# A nanobody against an acyl carrier protein

The target is an acyl carrier protein from Hyphomicrobiales: MTDETTLIPEISDVLESVTNKRVELSPEMNIVNDLGLDSIAVMNFCMALEDRFDISIPLNDMASVVTVADLANTIETLRSNA

The starting nanobody, numbered sequentially rather than by an antibody scheme: QVQLQESGGGLVQPGGSLRLSCAASGSISIGGALGWYRQPPGKQREWVATIIPFGLTNYADSVKGRFAISRDNAKNTVYLQMNDLKPEDTAVYYCNADLRGTQSWGQGTQVTVSS

The two are predicted to dock like this:
């Protein structure tokens, strides 16, 4: 593994760029409940993820994404298929 | 380019319910927001509800507690469940996609709440 372990530091960097706060992410953290993001911050985070990894993340792929690990796996899958 | 098509509008009595559907074609990414607006007769289009990534939702005060927005990502479809409908909810309801500031709109579906 694995894809999630490799990407989590990068995802943390993206989150910091949006929030201007240092947050150390772990795989089990819940994106909605544990990151304290309001709606604007969620949108900015999503756009910044796409820009950072140079991908477009379809909404269909987010249906089962709950944790940081889930997000990392989704991003790695999209990068590998690109 | 996202193309949006609403359905489910109709005539309903006060206190009734309707469920609107919005089918999206084309690519929608997590950089975008999906929502509903409405235009009452003789008035400007007004925001009703928005759903964003991770299932977060927001509502206009006038509909909070009565309307529920949801999304079926597998079918690329957004829903608006409208309960306890009132005559002031009468409007053409429009589906909207906002992808990084680029707006897409459906053709609208008429909802009429009248006895």
């Amino acid at each position: 593994m694995t894809d999630e372990t490799t990407l989590i530091p990068e995802i943390s960097d993206v989150l910091e760029s949006v929030t201007n706060k240092r947050v150390e992410l772990s795989p089990e953290m819940n994106i909605v409940n544990d990151l304290g993001l309001d709606s604007i911050a969620v949108m900015n985070f999503c756009m910044a993820l796409e820009d950072r990894f140079d991908i477009s993340i379809p909404l269909n792929d987010m249906a089962s994404v709950v944790t940081v690990a889930d997000l990392a796996n989704t991003i790695e899958t999209l990068r590998s298929n690109a | 380019q996202v193309q949006l098509q609403e359905s489910g509008g109709g005539l309903v009595q006060p206190g009734g319910s309707l469920r609107l559907s919005c089918a999206a074609s084309g690519s929608i990414s997590i950089g975008g927001a999906l929502g509903w607006y409405r235009q009452p007769p003789g008035k400007q289009r007004e925001w009703v509800a928005t759903i964003i990534p991770f299932g977060l939702t927001n509502y206009a005060d006038s509909v909070k507690g009565r309307f529920a927005i949801s999304r079926d990502n597998a079918k690329n479809t957004v829903y608006l469940q409208m309960n306890d409908l009132k005559p002031e909810d009468t409007a053409v309801y429009y589906c909207n996609a906002d992808l990084r500031g680029t707006q897409s709109w459906g053709q609208g579906t008429q909802v009429t709440v009248s006895s």

Every structure and outcome here is a prediction, and none rests on a binding measurement.

1. The first step swaps S to H at position 29, I to Y at position 30 and I to E at position 52. In the binder's CDR1, S29 hydrogen-bonds to target E50, while I30 lies against C46, E50, I57, L59 and M62 and bonds to I57 backbone to backbone. I52, in CDR2, touches target S39, V42 and M43. Predicted binding is much weaker, and no reliable complex emerges. Crowding at 30 or a charge on a largely nonpolar patch at 52 could be responsible.

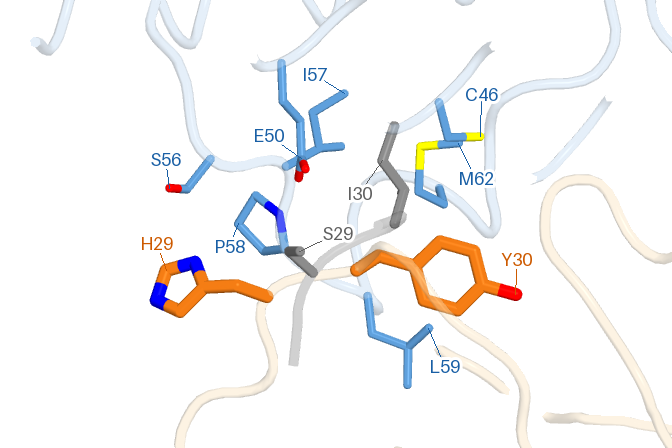
Positions 30 (I to Y) and 29 (S to H) near target E50, I57 and L59, with old side chains gray, new ones orange and target residues blue. The close-ups each come from a single predicted structure, whose polar contacts are dashed; the discussion ignores those that don't recur across predictions.

2. P to L at position 53 comes with R to H at position 100. Binder P53 rests on target M43 and C46. R100, in CDR3, lies along target M47, hydrogen-bonds to its backbone and forms salt bridges with E50 and D51. The variant scores far below the running best, still the starting design, and its placement is uncertain. Histidine, shorter and mostly neutral, probably cannot replace those salt bridges.

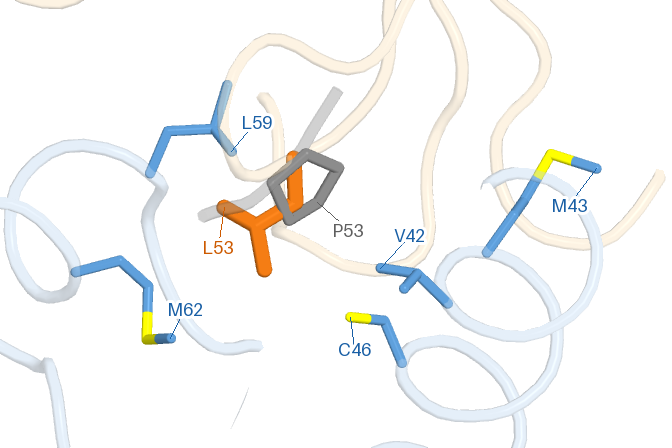
P to L at position 53, with target V42, M43 and C46.

3. Next come S to Y at position 29 and A to P at position 33, CDR1 residues that meet target E50 and M43 respectively. The pair is predicted to be very harmful. With no trustworthy pose to inspect, the cause is open, though proline removes a backbone hydrogen-bond donor and may distort the loop.

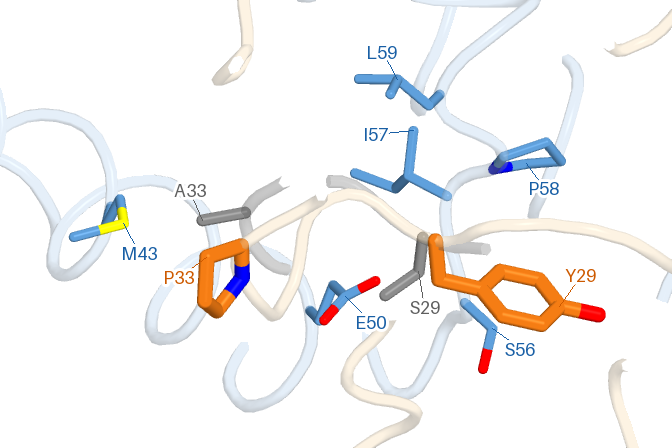
S to Y at position 29 and A to P at position 33, with target M43 and E50.

4. This step makes I to R at position 28, I to Y at position 30 and P to W at position 53. Binder I28 touches target L59 and shares a backbone hydrogen bond with it; I30 and P53 both reach C46. The design comes out far behind in the prediction, without a settled binding mode. Two large rings aimed at the same patch may simply not fit.

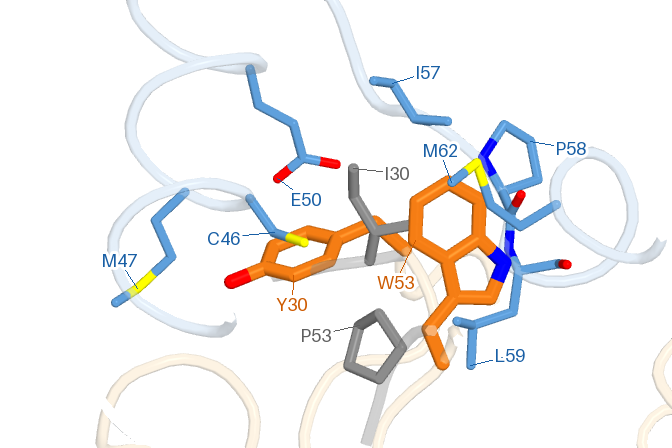
I to Y at position 30 and P to W at position 53, laid onto the earlier design's pose near target C46, L59 and M62.

5. The swaps are I to T at position 30, which faces target I57, L59 and M62, and R to Q at position 100, which pairs with E50 and D51. Predicted binding is again much weaker, and the complex is poorly defined. Glutamine can hydrogen-bond but has no charge to offer the acidic pair, a plausible part of the loss.

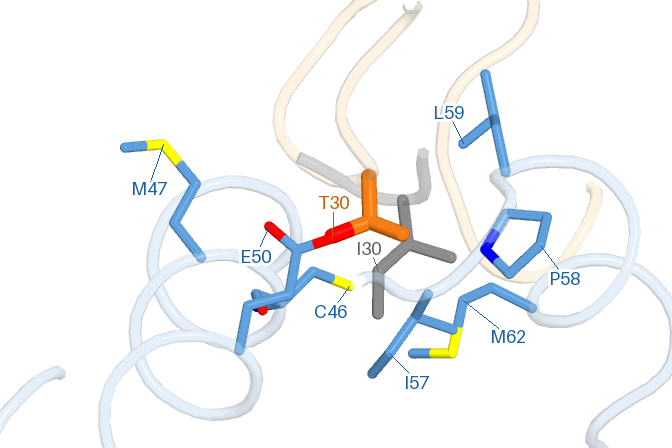
I to T at position 30, with target C46, I57, L59 and M62.

6. Three swaps go in together: S to F at position 29, L to F at position 34 and R to Y at position 100. Binder S29 and R100 both engage target E50, whereas L34 only grazes L59. The result scores far below the running best and has no dependable pose. Aromatic rings replace both polar partners of E50, which may leave its charge poorly accommodated.

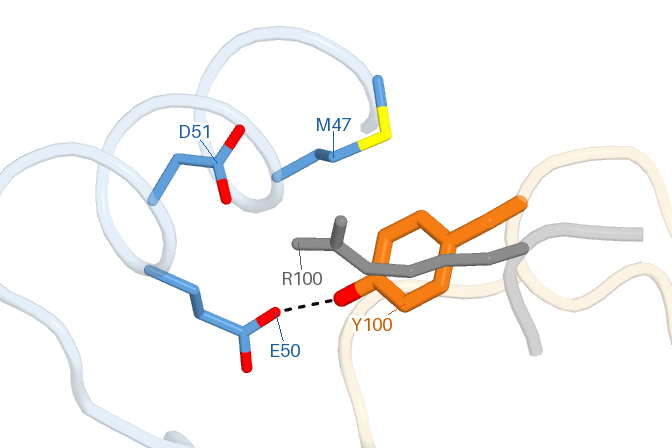
R to Y at position 100, with target M47, E50 and D51.

7. L to K at position 34, at the fringe of target L59, accompanies R to Y at position 100, beside M47, E50 and D51. This combination is predicted to be strongly harmful, with the binder's location unresolved. Losing R100 is a recurring suspect, but a lysine at 34, normally an inward-facing position, could also disturb the nanobody's fold.

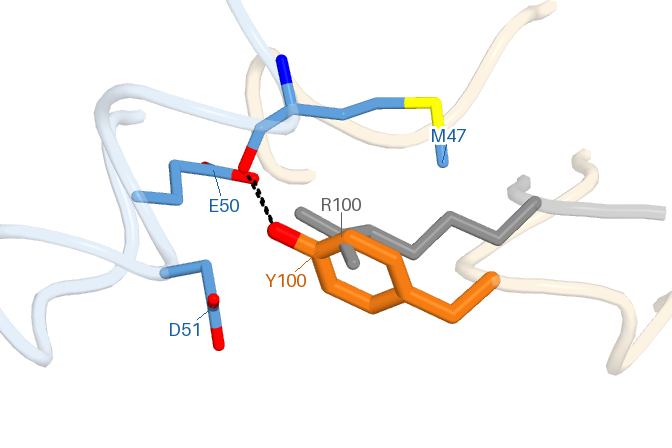
R to Y at position 100, shown beside target M47, E50 and D51.

8. A to M at position 33 is paired with I to V at position 52. Binder A33 touches target M43, and I52 spans S39, V42 and M43. Predicted binding is stronger, and this becomes the running best. Both new residues keep their predecessors' partners, while binder P53 gains V42 and F54 loses C46. Lengthening one nonpolar side chain and trimming its neighbor may improve the fit around this target helix.

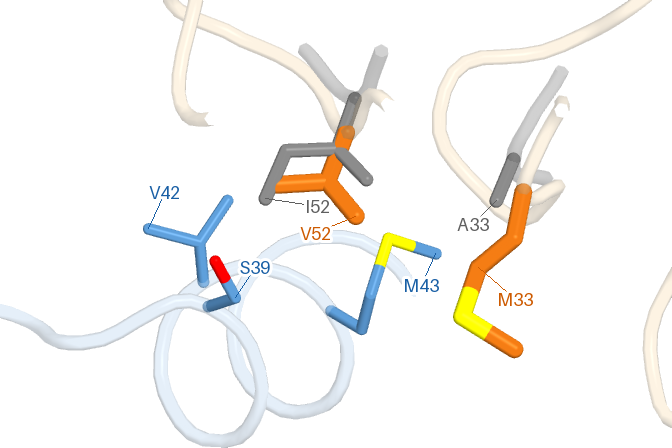
I to V at position 52 and A to M at position 33, with target S39, V42 and M43.

9. In CDR2, the swaps are P to A at position 53, L to I at position 56 and N to D at position 58. P53 now touches target V42, M43 and C46, L56 touches V42, and N58 hydrogen-bonds to S39. The variant comes out ahead in the prediction, and all three swaps are carried forward. A53 and D58 only brush the target, but I56 spreads across V32, S39 and V42. Binder M33 gains I40 and F54 regains C46, while V52 loses M43 and F54 loses V32. The loop may be settling more favorably, though no single swap can be credited.

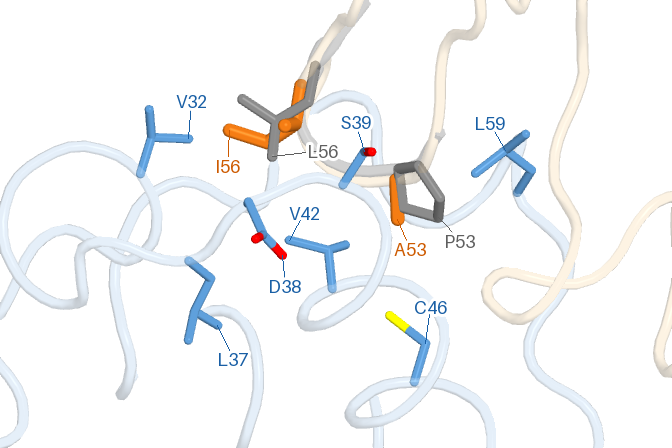
L to I at position 56 and P to A at position 53, with target V32, S39, V42 and C46.

10. The step combines I to L at position 30, against the target patch around I57 and M62, with R to W at position 100, the partner of E50 and D51. It scores far below the running best and yields no credible complex. Leucine is the milder change, so the lost charge is the likelier explanation.

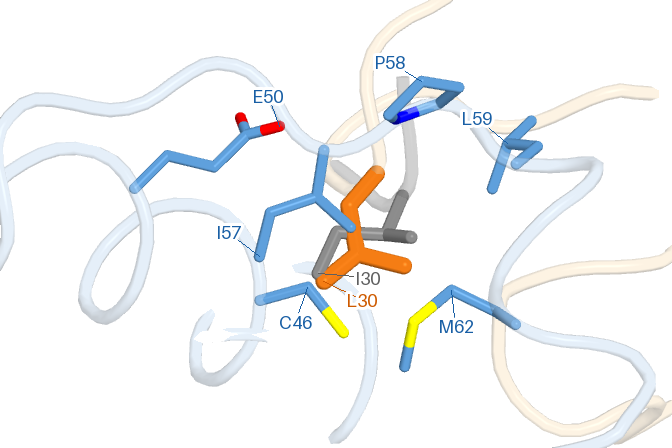
I to L at position 30, with target C46, I57, L59 and M62.

11. F to N at position 54 joins R to P at position 100. Binder F54 nestles among target I31, V42, C46 and M62, and R100 holds its salt bridges. Predicted binding is far weaker, and the pose is unreliable. The variant gives up a hydrophobic anchor and a charged one at once, and either loss might suffice.

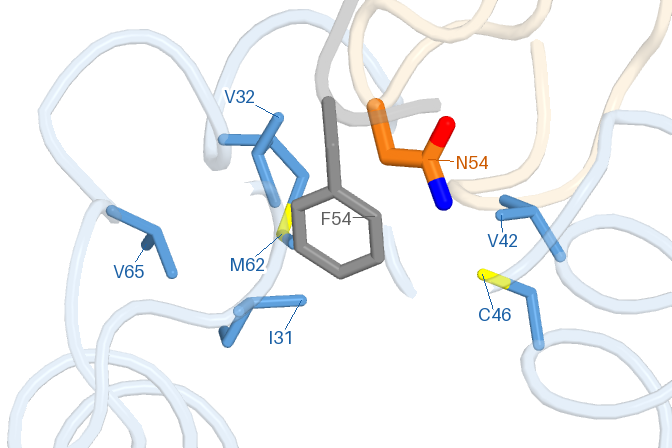
F to N at position 54, laid onto the earlier design's pose among target I31, V42, C46 and M62.

12. Here the swaps are S to E at position 29, A to S at position 53 and I to F at position 56. S29 bonds to target E50, A53 skims V42, C46 and L59, and I56 covers V32, S39 and V42. The set is predicted to be very harmful. E29 lies against E50 without the hydrogen bond, S53 remains marginal, F56 additionally reaches L37 and D38, and binder M33 loses I40. Repulsion between the glutamates may outweigh the wider contact of the ring.

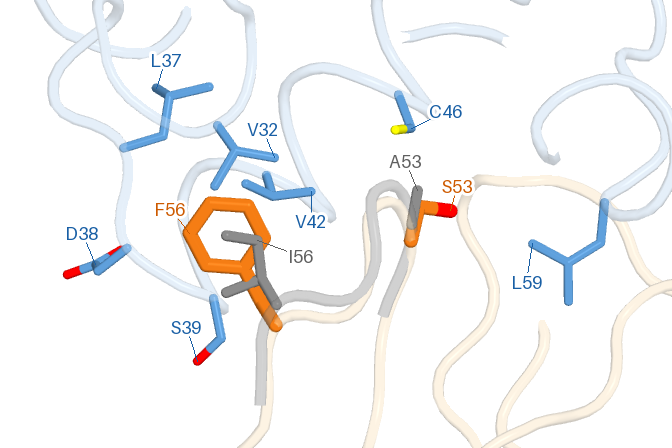
I to F at position 56 and A to S at position 53, with target V32, L37, D38 and V42.

13. S to G at position 27 and L to I at position 34 accompany F to M at position 54. S27 has no stable target partner, L34 grazes L59, and F54 sits among I31, V42, C46 and M62. The design falls far behind in the prediction. G27 and I34 make no lasting contact, M54 keeps only I31 and M62, and binder M33 loses I40. A flexible methionine probably fills this hollow less well than a flat ring.

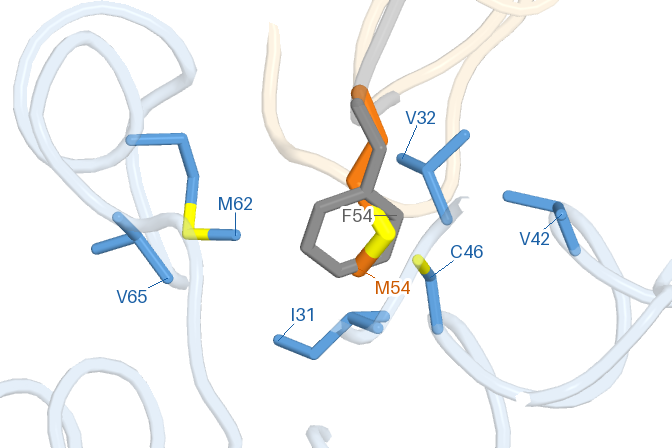
F to M at position 54, with target I31, V42, C46 and M62.

14. I to F at position 28, against target L59, is tried with A to Y at position 53, close to V42, C46 and L59. Predicted binding is much weaker, with no convincing pose. As with leucine and tryptophan earlier, position 53 may lack room for a large side chain, although none of these was tested alone.

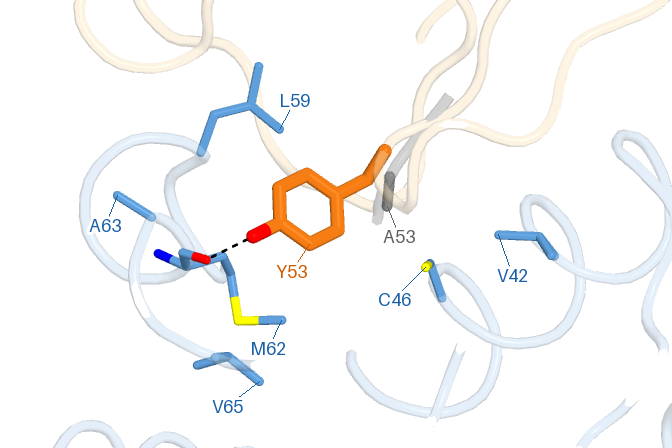
A to Y at position 53, with target V42, C46, L59 and M62.

15. The swaps are S to V at position 27, G to A at position 31 and T to V at position 102. Binder S27 and T102 have no steady partners, and G31 lightly skims target M43, C46, M47 and E50. The variant scores above the running best and replaces it. V27 now meets target P58 and A31 meets M47, while V102 still has no regular contact. Small nonpolar additions probably fill gaps without displacing the anchors.

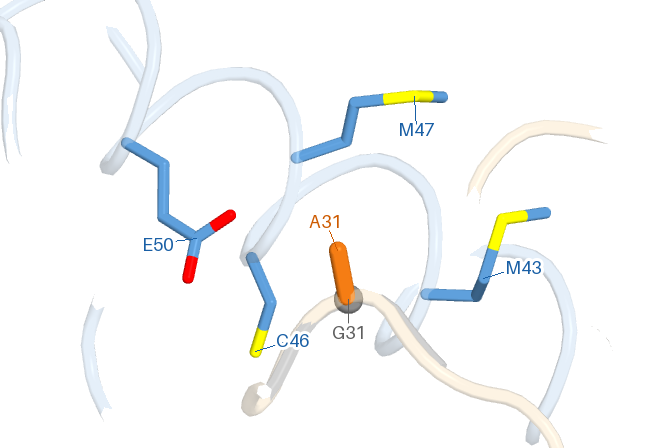
G to A at position 31, with target M43, C46, M47 and E50.

16. I to G at position 30 is combined with L to Y at position 99. I30 lies against target C46, E50, I57, L59 and M62, while L99, in CDR3, has no steady partner. The pair is predicted to be helpful and is kept. G30 retains only the backbone bond to I57. Y99 rests against E50 and hydrogen-bonds to it, as binder S29 loses that bond. A31 gains C46 and E50, and M33 gains S39. Removing the side chain at 30 may let CDR1 settle closer, though tyrosine could account for the gain. The earlier losses involving position 30 therefore do not show that isoleucine is required.

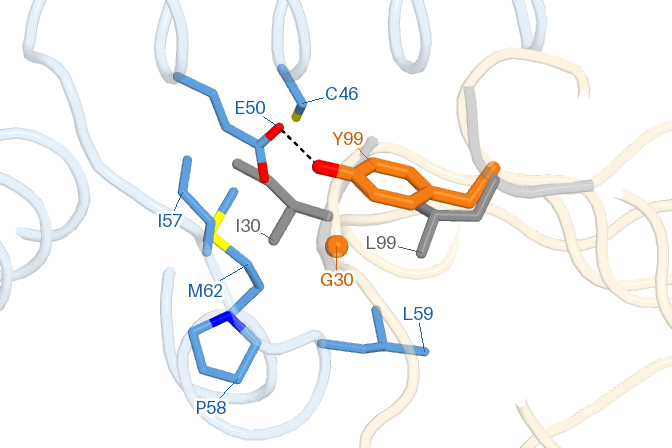
I to G at position 30 and L to Y at position 99, with target C46, E50, I57 and L59.

The design from step 16 is the best overall. It scores far above the starting nanobody, and its interface is predicted with confidence.

Its sequence is: QVQLQESGGGLVQPGGSLRLSCAASGVISGAGMLGWYRQPPGKQREWVATIVAFGITDYADSVKGRFAISRDNAKNTVYLQMNDLKPEDTAVYYCNADYRGVQSWGQGTQVTVSS

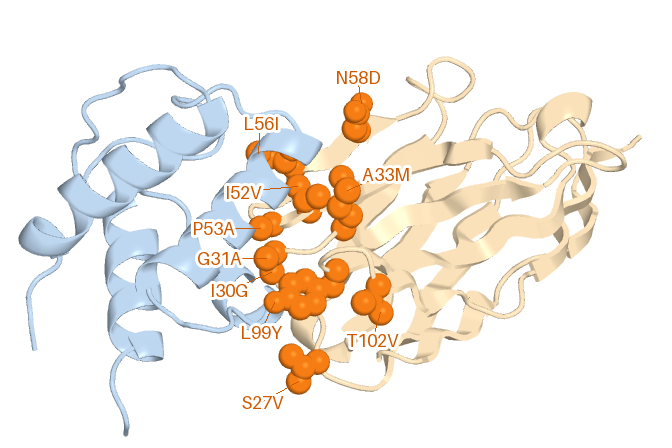
The final complex, with the target pale blue, the binder pale orange and side chains that differ from the start as orange spheres.

For this target, the predictions favor nonpolar cover over the helix from S39 to M47, with polar partners at its acidic end. Binder F54 supplies an aromatic ring among target I31, V42, C46, M62 and V65, and aliphatic M33, V52 and I56 cover the stretch from S39 to M43. R100 provides a long, positive side chain for E50 and D51, while Y99 donates a hydrogen bond to E50. In CDR1, I28 and G30 bond through their backbones to target L59 and I57, with small nonpolar V27 and A31 against P58 and M47. Framework R71 and N73 add contacts with target L59, N60 and A63.

The predictions argue against replacing R100 or F54, putting large side chains at 53 or tyrosine at 30, and placing acidic or bulky residues at 29, beside target E50. Since every step combines swaps, each of these preferences is an inference from grouped changes.